Interviewer: The target is bacterial inosine-5'-monophosphate dehydrogenase, with this sequence: MMVSDILAKKGSEVATIDSSKKVSNAIRLLHDKHIGALIVTDNEQNIAGIITERDILHMYAEKSSAAENMYVKDIMTPSDKLIVGDENNDLEYVMTVMSENRIRHLPIIRERGKIAGIISIGDVIKALLKNAEHERKMLSDYIEGKYPA

The starting design is an 81-residue minibinder: SNKGDKYSEAEAKRLVKEVEDAIDEFLAAVAKKAKRKAKGKGPDPEVEAEVKQKLEKLARALEKLEKEDENGMKYIEREMA

Predicted complex (target, then binder):
């Protein structure tokens, strides 16, 4: 299974935030969109980095009282240190990258550095469960946000 | 639920952490399998069993979290999206 297959099913929309916004703005966007990561853009709409809920949690654990005044650019993973994938990567490569780098979101880059999408850990788990024969349907439903109720 | 909200909150935090740890362990097991394939090695029954074991552990942790803490479950669903 290829990254391009996952992106085709997921859709092409990528949530973004300007690097000059406050961390509180990022938290609101993550919550309202029900997602764990945002692509960070600069004032020219270039890719400046990525910010995740885990990044924000780590910052609060480290600087608790100061975190409220911080900006996205202060805690994001900047583009020069950004770990990225390619549409032609297979799923096994993505899992290795996520595990080795302890990341749960992998931005996907196409030609000229354009963002093609983001692969999340939930996308990976969902794809793996489609290949399982057993009743892993319940786990897949949790990942897709379904519950019985 | 009981009136002991602080105990309930501590248990919810523990359940969320249990899910997060199970996700990390599952990814590590799958990565081990993937590295063997990349090296041209055939399937290892112990690695295959580990992947299945970690997936089952993750499923149990999610089920427990859903039963005990809807807000914790919503957080996990968002983090995974």
């Amino acid at each position: 299974m290829m990254v391009s297959d996952i992106l085709a099913k997921k859709g092409s929309e990528v949530a973004t935030i300007d690097s000059s916004k406050k961390v509180s703005n990022a938290i609101r966007l993550l919550h309202d969109k029900h997602i764990g990561a945002l692509i960070v853009t600069d004032n020219e709409q270039n890719i400046a980095g990525i910010i995740t809920e885990r990044d924000i949690l780590h910052m609060y654990a480290e600087k608790s009282s100061a975190a409220e005044n911080m900006y996205v650019k202060d805690i994001m993973t900047p583009s020069d240190k950004l770990i990225v994938g390619d549409e032609n990567n297979d799923l096994e490569y993505v899992m290795t990258v996520m595990s080795e780098n302890r990341i749960r979101h992998l931005p996907i880059i196409r030609e000229r550095g354009k963002i093609a999408g983001i692969i999340s850990i939930g996308d990976v788990i969902k794809a793996l469960l489609k290949n399982a024969e057993h009743e892993r349907k319940m786990l897949s439903d949790y990942i897709e946000g379904k519950y019985p109720a | 639920s009981n009136k002991g909200d602080k105990y309930s909150e501590a248990e919810a935090k523990r359940l969320v952490k249990e899910v997060e740890d199970a996700i990390d362990e599952f990814l590590a097991a799958v990565a081990k399998k993937a590295k063997r394939k990349a090296k041209g090695k055939g399937p290892d029954p112990e690695v295959e069993a580990e992947v299945k074991q970690k997936l089952e552990k993750l499923a149990r942790a999610l089920e427990k979290l859903e039963k005990e803490d809807e807000n914790g479950m919503k957080y996990i669903e968002r983090e995974m999206a």

How does it sit on the target?

Designer: It has no reliably predicted position. Every structure and outcome here comes from computation, not from an assay.

Interviewer: How does K39Q, in the binder's first helix, change affinity?

Designer: It probably leaves it unchanged. Glutamine removes a charge but finds no lasting contact with the target, so K39 stays.

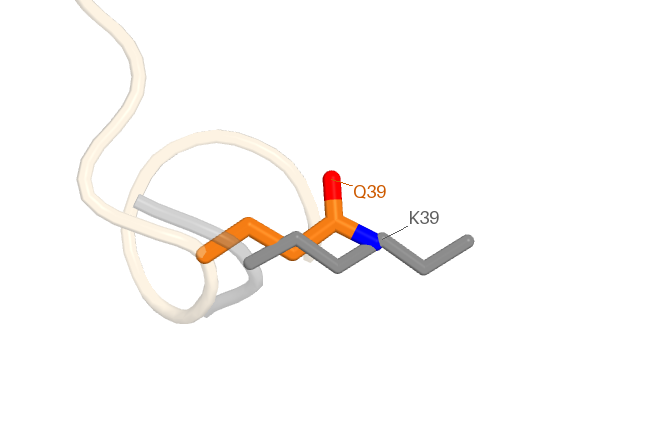
K39Q, with no target residue near enough to draw; close-ups show old side chains in gray, new ones in orange and target residues in blue. In every panel, a dashed line is a polar contact in that particular model; the description keeps to bonds found in a majority of the models.

Interviewer: Is L55F, in the second helix, worse at binding than the start?

Designer: No, it is predicted to be better, and becomes the parent sequence. The design now settles into place, with F55 against the target's L128, L129 and A132. The larger ring plausibly covers this hydrophobic helix face better than leucine can.

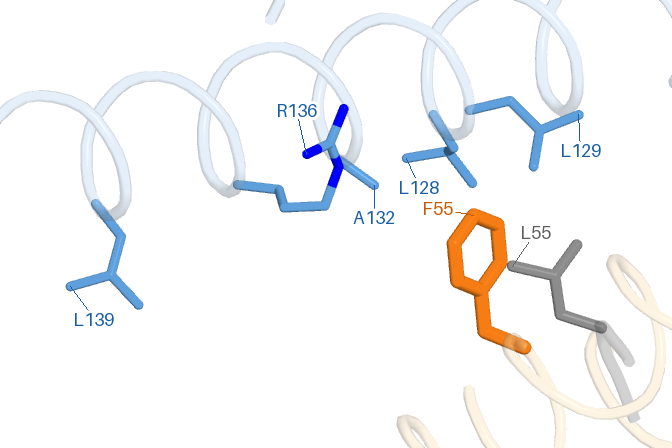
L55F beside target residues L128, L129 and A132.

Interviewer: Is binding gained or reduced with F55W?

Designer: Neither, by prediction. Tryptophan still lies against the target's L128 and L129 but loses A132. Either aromatic ring seems to serve, and F55 remains.

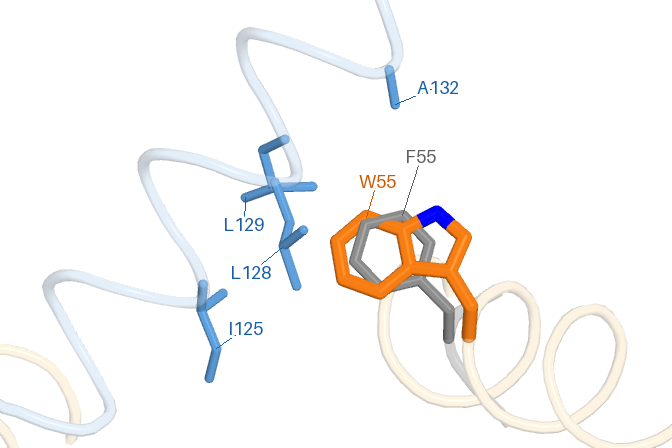
F55W with target residues I125, L128, L129 and A132.

Interviewer: Does A59G/R78E outperform the parent sequence?

Designer: No, they are expected to perform alike. Glycine gives up a faint touch on the target's L129. In the third helix, position 78 trades a salt bridge with target E53 for a hydrogen bond to H34 and a backbone bond with G36, while binder A31 meets target T96. Gains and losses may cancel, and neither change is kept.

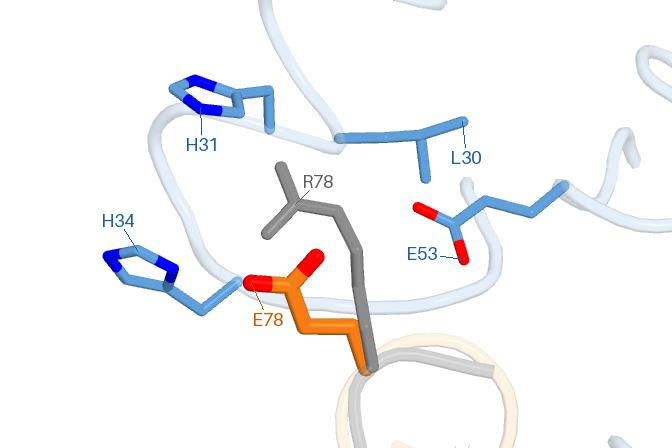
R78E near target residues H34 and E53.

Interviewer: What does K13E/K37R do to affinity?

Designer: It probably raises it, and both changes carry forward. Position 13 makes no stable target contact either way. Further along the first helix, K37 only grazes the target's E92, whereas arginine, with its longer reach, forms a salt bridge. Binder A31 also meets target T96. The bridge is a plausible cause, but the pair shares the credit.

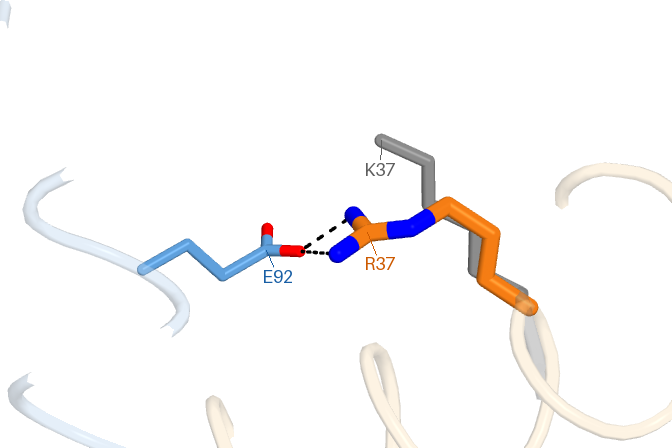
K37R and target residue E92.

Interviewer: Is E77M, in the third helix, a weaker binder than the parent sequence?

Designer: No, it is computed to be equivalent. Neither side chain holds on to the target, so E77 stays.

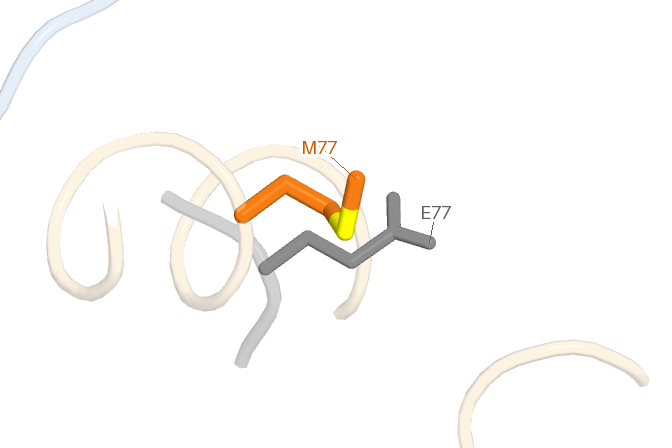
E77M, with no target residue close enough to show.

Interviewer: Does K33R, in the first helix, gain or lose binding?

Designer: Neither, in the prediction. Lysine already forms a salt bridge with the target's E92, and arginine simply reproduces it. K33 is retained.

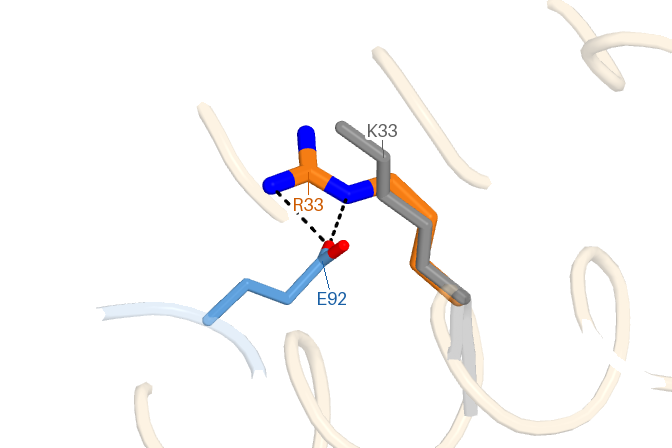
K33R and target residue E92.

Interviewer: Does A22M, in the same helix, outperform the parent sequence?

Designer: Yes, by a large predicted margin, and it is adopted. Position 22 has no steady contact with the target before or after, so its own contacts don't explain this. Elsewhere, binder I23 now meets target I121, and binder A81 meets target I35. Methionine may help indirectly, perhaps by adjusting how the binder's helices fit together.

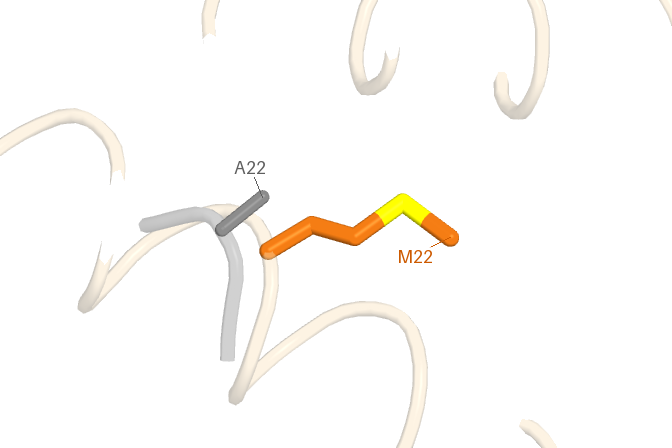
A22M, with no target residue within drawing range.

Interviewer: How does A31N/L58M affect affinity?

Designer: It probably lowers it sharply, so both are dropped. In the first helix, A31 rests on the target's T96, while asparagine lies against E100 instead. In the second, position 58 touches target I125 with either side chain. Binder I23 also loses target I121. A larger, polar residue at 31 may displace the helix, though the methionine could contribute.

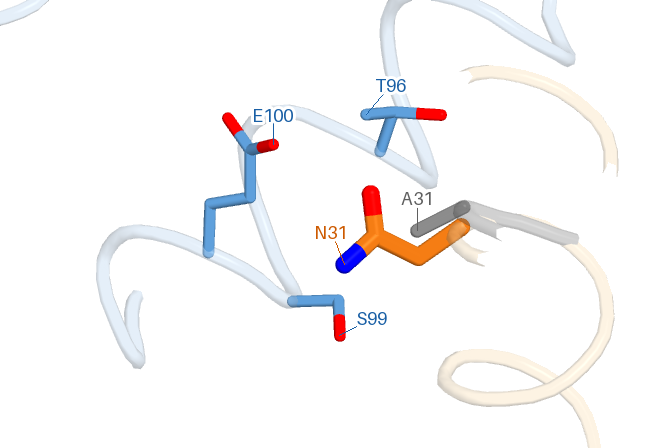
A31N with target residues T96, S99 and E100.

Interviewer: Is L27F/E79A worse at binding than the parent sequence?

Designer: No, it is modelled as better, and both are kept. In the first helix, L27 touches the target's M95 and I121; phenylalanine adds M98, V124 and I125, apparently filling a broad hydrophobic patch.

Position 79 goes from brushing target R54 to bonding with R104 through its backbone. The binder's tail rearranges too: M80 gains target I125 but loses its backbone bond with G122, and A81 exchanges target I35 and H105 for hydrogen bonds to R54 and R104. The ring is an appealing explanation, but no variant isolates it.

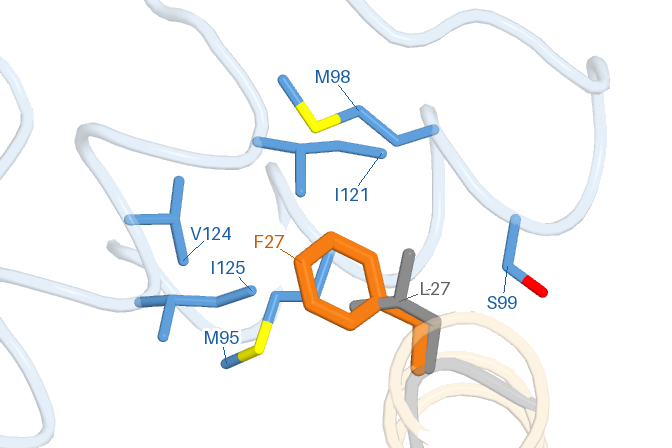
L27F among target residues M95, M98, I121, V124 and I125.

Interviewer: Is binding gained or reduced with F55L/M80W?

Designer: Greatly reduced, by prediction, and both are discarded. Leucine at 55 loses the hold on the target's L128, L129 and A132. Tryptophan at 80 keeps target G122 and I125 and adds K126. The tail's backbone bonds shift from target R54 and R104 to G36 and H105, and binder E20 loses its salt bridge with R54. Since L55F helps on its own earlier, reversing it probably hurts, but tryptophan may share the blame.

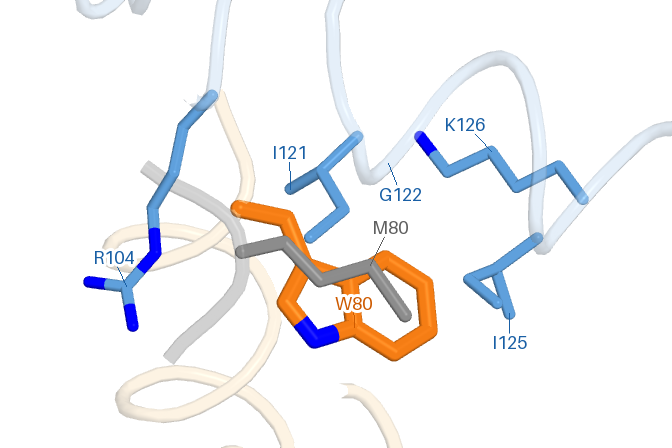
M80W with target residues G122, I125 and K126.

Interviewer: Does K35R, in the first helix, beat the parent sequence?

Designer: No, their predicted binding is similar. Lysine both leans on the target's E100 and pairs with its charge. Arginine keeps just the salt bridge, and K35 stays.

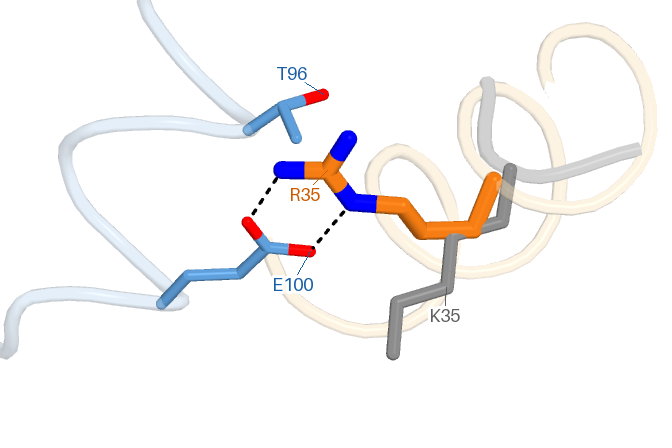
K35R near target residues T96 and E100.

Interviewer: How does V47A, in the second helix, change affinity?

Designer: It probably makes no difference. Neither residue engages the target in a lasting way, and V47 remains.

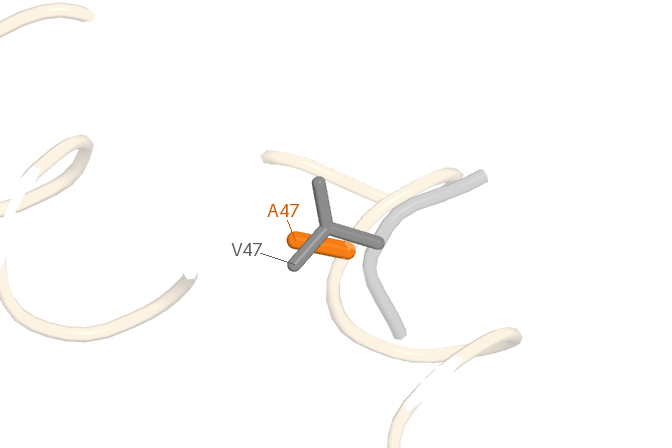
V47A, with no target residue near enough to draw.

Interviewer: Is A34K, in the first helix, worse than the parent sequence?

Designer: Yes, it is predicted to be much worse, and A34 stays. Alanine nestles against the target's E92 and T96; with lysine, the design no longer has a dependable pose. A positive charge near E92 looks attractive, but there is probably no room for so long a side chain.

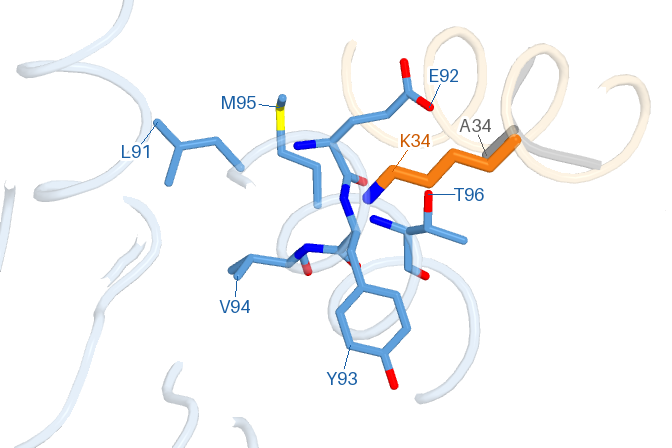
A34K laid onto the earlier design's pose, beside target residues E92, M95 and T96.

Interviewer: Does E20M, in that helix too, gain or lose binding?

Designer: It gains in the prediction and is carried forward. Glutamate's salt bridge with the target's R54 gives way to methionine lying against R104 and I121. The tail's backbone bonds move from target R54 and R104 to G122 and H105, and binder L58 loses target I125. A nonpolar chain may suit isoleucine and arginine's hydrocarbon stem well enough to outweigh the lost charge pair.

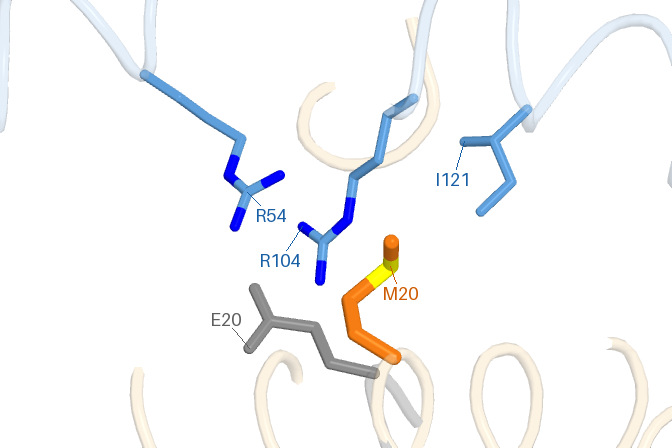
E20M with target residues R54, R104 and I121.

Interviewer: Does M20L outperform the parent sequence?

Designer: No, they are expected to bind comparably. Leucine keeps the target's R104 but misses I121. Binder L58, L62 and R78 pick up target I125, L129 and H34 respectively, while M80 loses I125. Either nonpolar residue seems acceptable, and M20 stays.

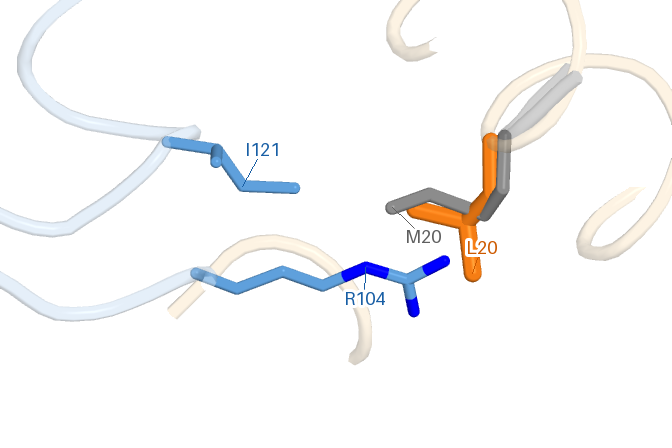
M20L beside target residues R104 and I121.

Interviewer: What does K35I do to affinity?

Designer: It probably leaves it unchanged. Isoleucine still rests on the target's E100 without the salt bridge, which suggests the charge is dispensable here. K35 is kept.

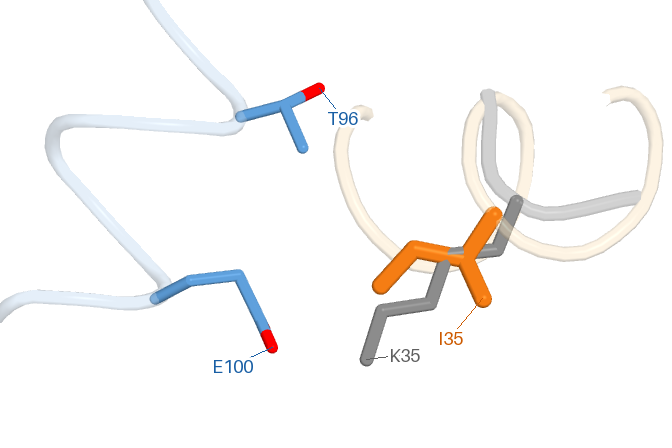
K35I near target residues T96 and E100.

Interviewer: Which design is best overall?

Designer: The one carrying K13E/E20M/A22M/L27F/K37R/L55F/E79A. It has a confidently modelled interface and is predicted to bind far better than the start: SNKGDKYSEAEAERLVKEVMDMIDEFFAAVAKKAKRRAKGKGPDPEVEAEVKQKFEKLARALEKLEKEDENGMKYIERAMA

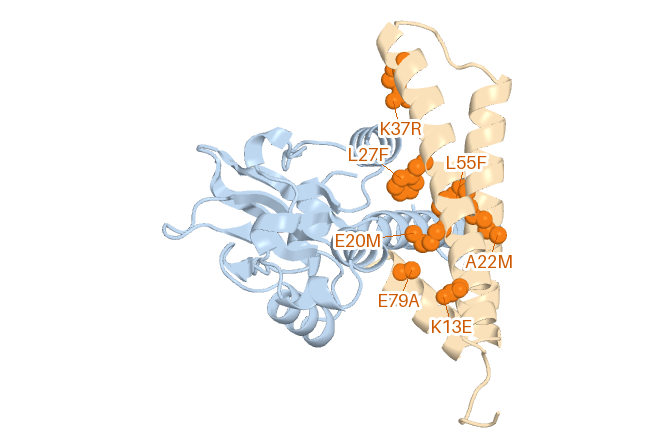
The final complex, with the target in pale blue, the binder in pale orange and side chains that differ from the start as orange spheres.

Interviewer: What does this target want from a binder?

Designer: The predictions favor a hydrophobic face on the first helix. Binder I23, F26 and F27 cover the target's M95, M98, I121, V124, I125 and L128, with methionine or leucine at 20 against R104. Binder V30, A31 and A34 fit close to the target helix bearing E92 and T96. On the second helix, an aromatic residue at 55 covers target L128 and L129. Methionine at 22 is favored too, apparently indirectly.

Around that core, binder D24, K35, R37 and R78 form salt bridges with target R104, E100, E92 and E53 respectively, although those at 35 and 78 look replaceable. At the tail, binder M80 rests on target I125, and the backbone bonds with G122, G36 and H105.

The clearest thing to avoid is a long side chain such as lysine at 34. The predictions also disfavor A31N/L58M and F55L/M80W as pairs, so the safer choices are to keep 31 small and 55 aromatic.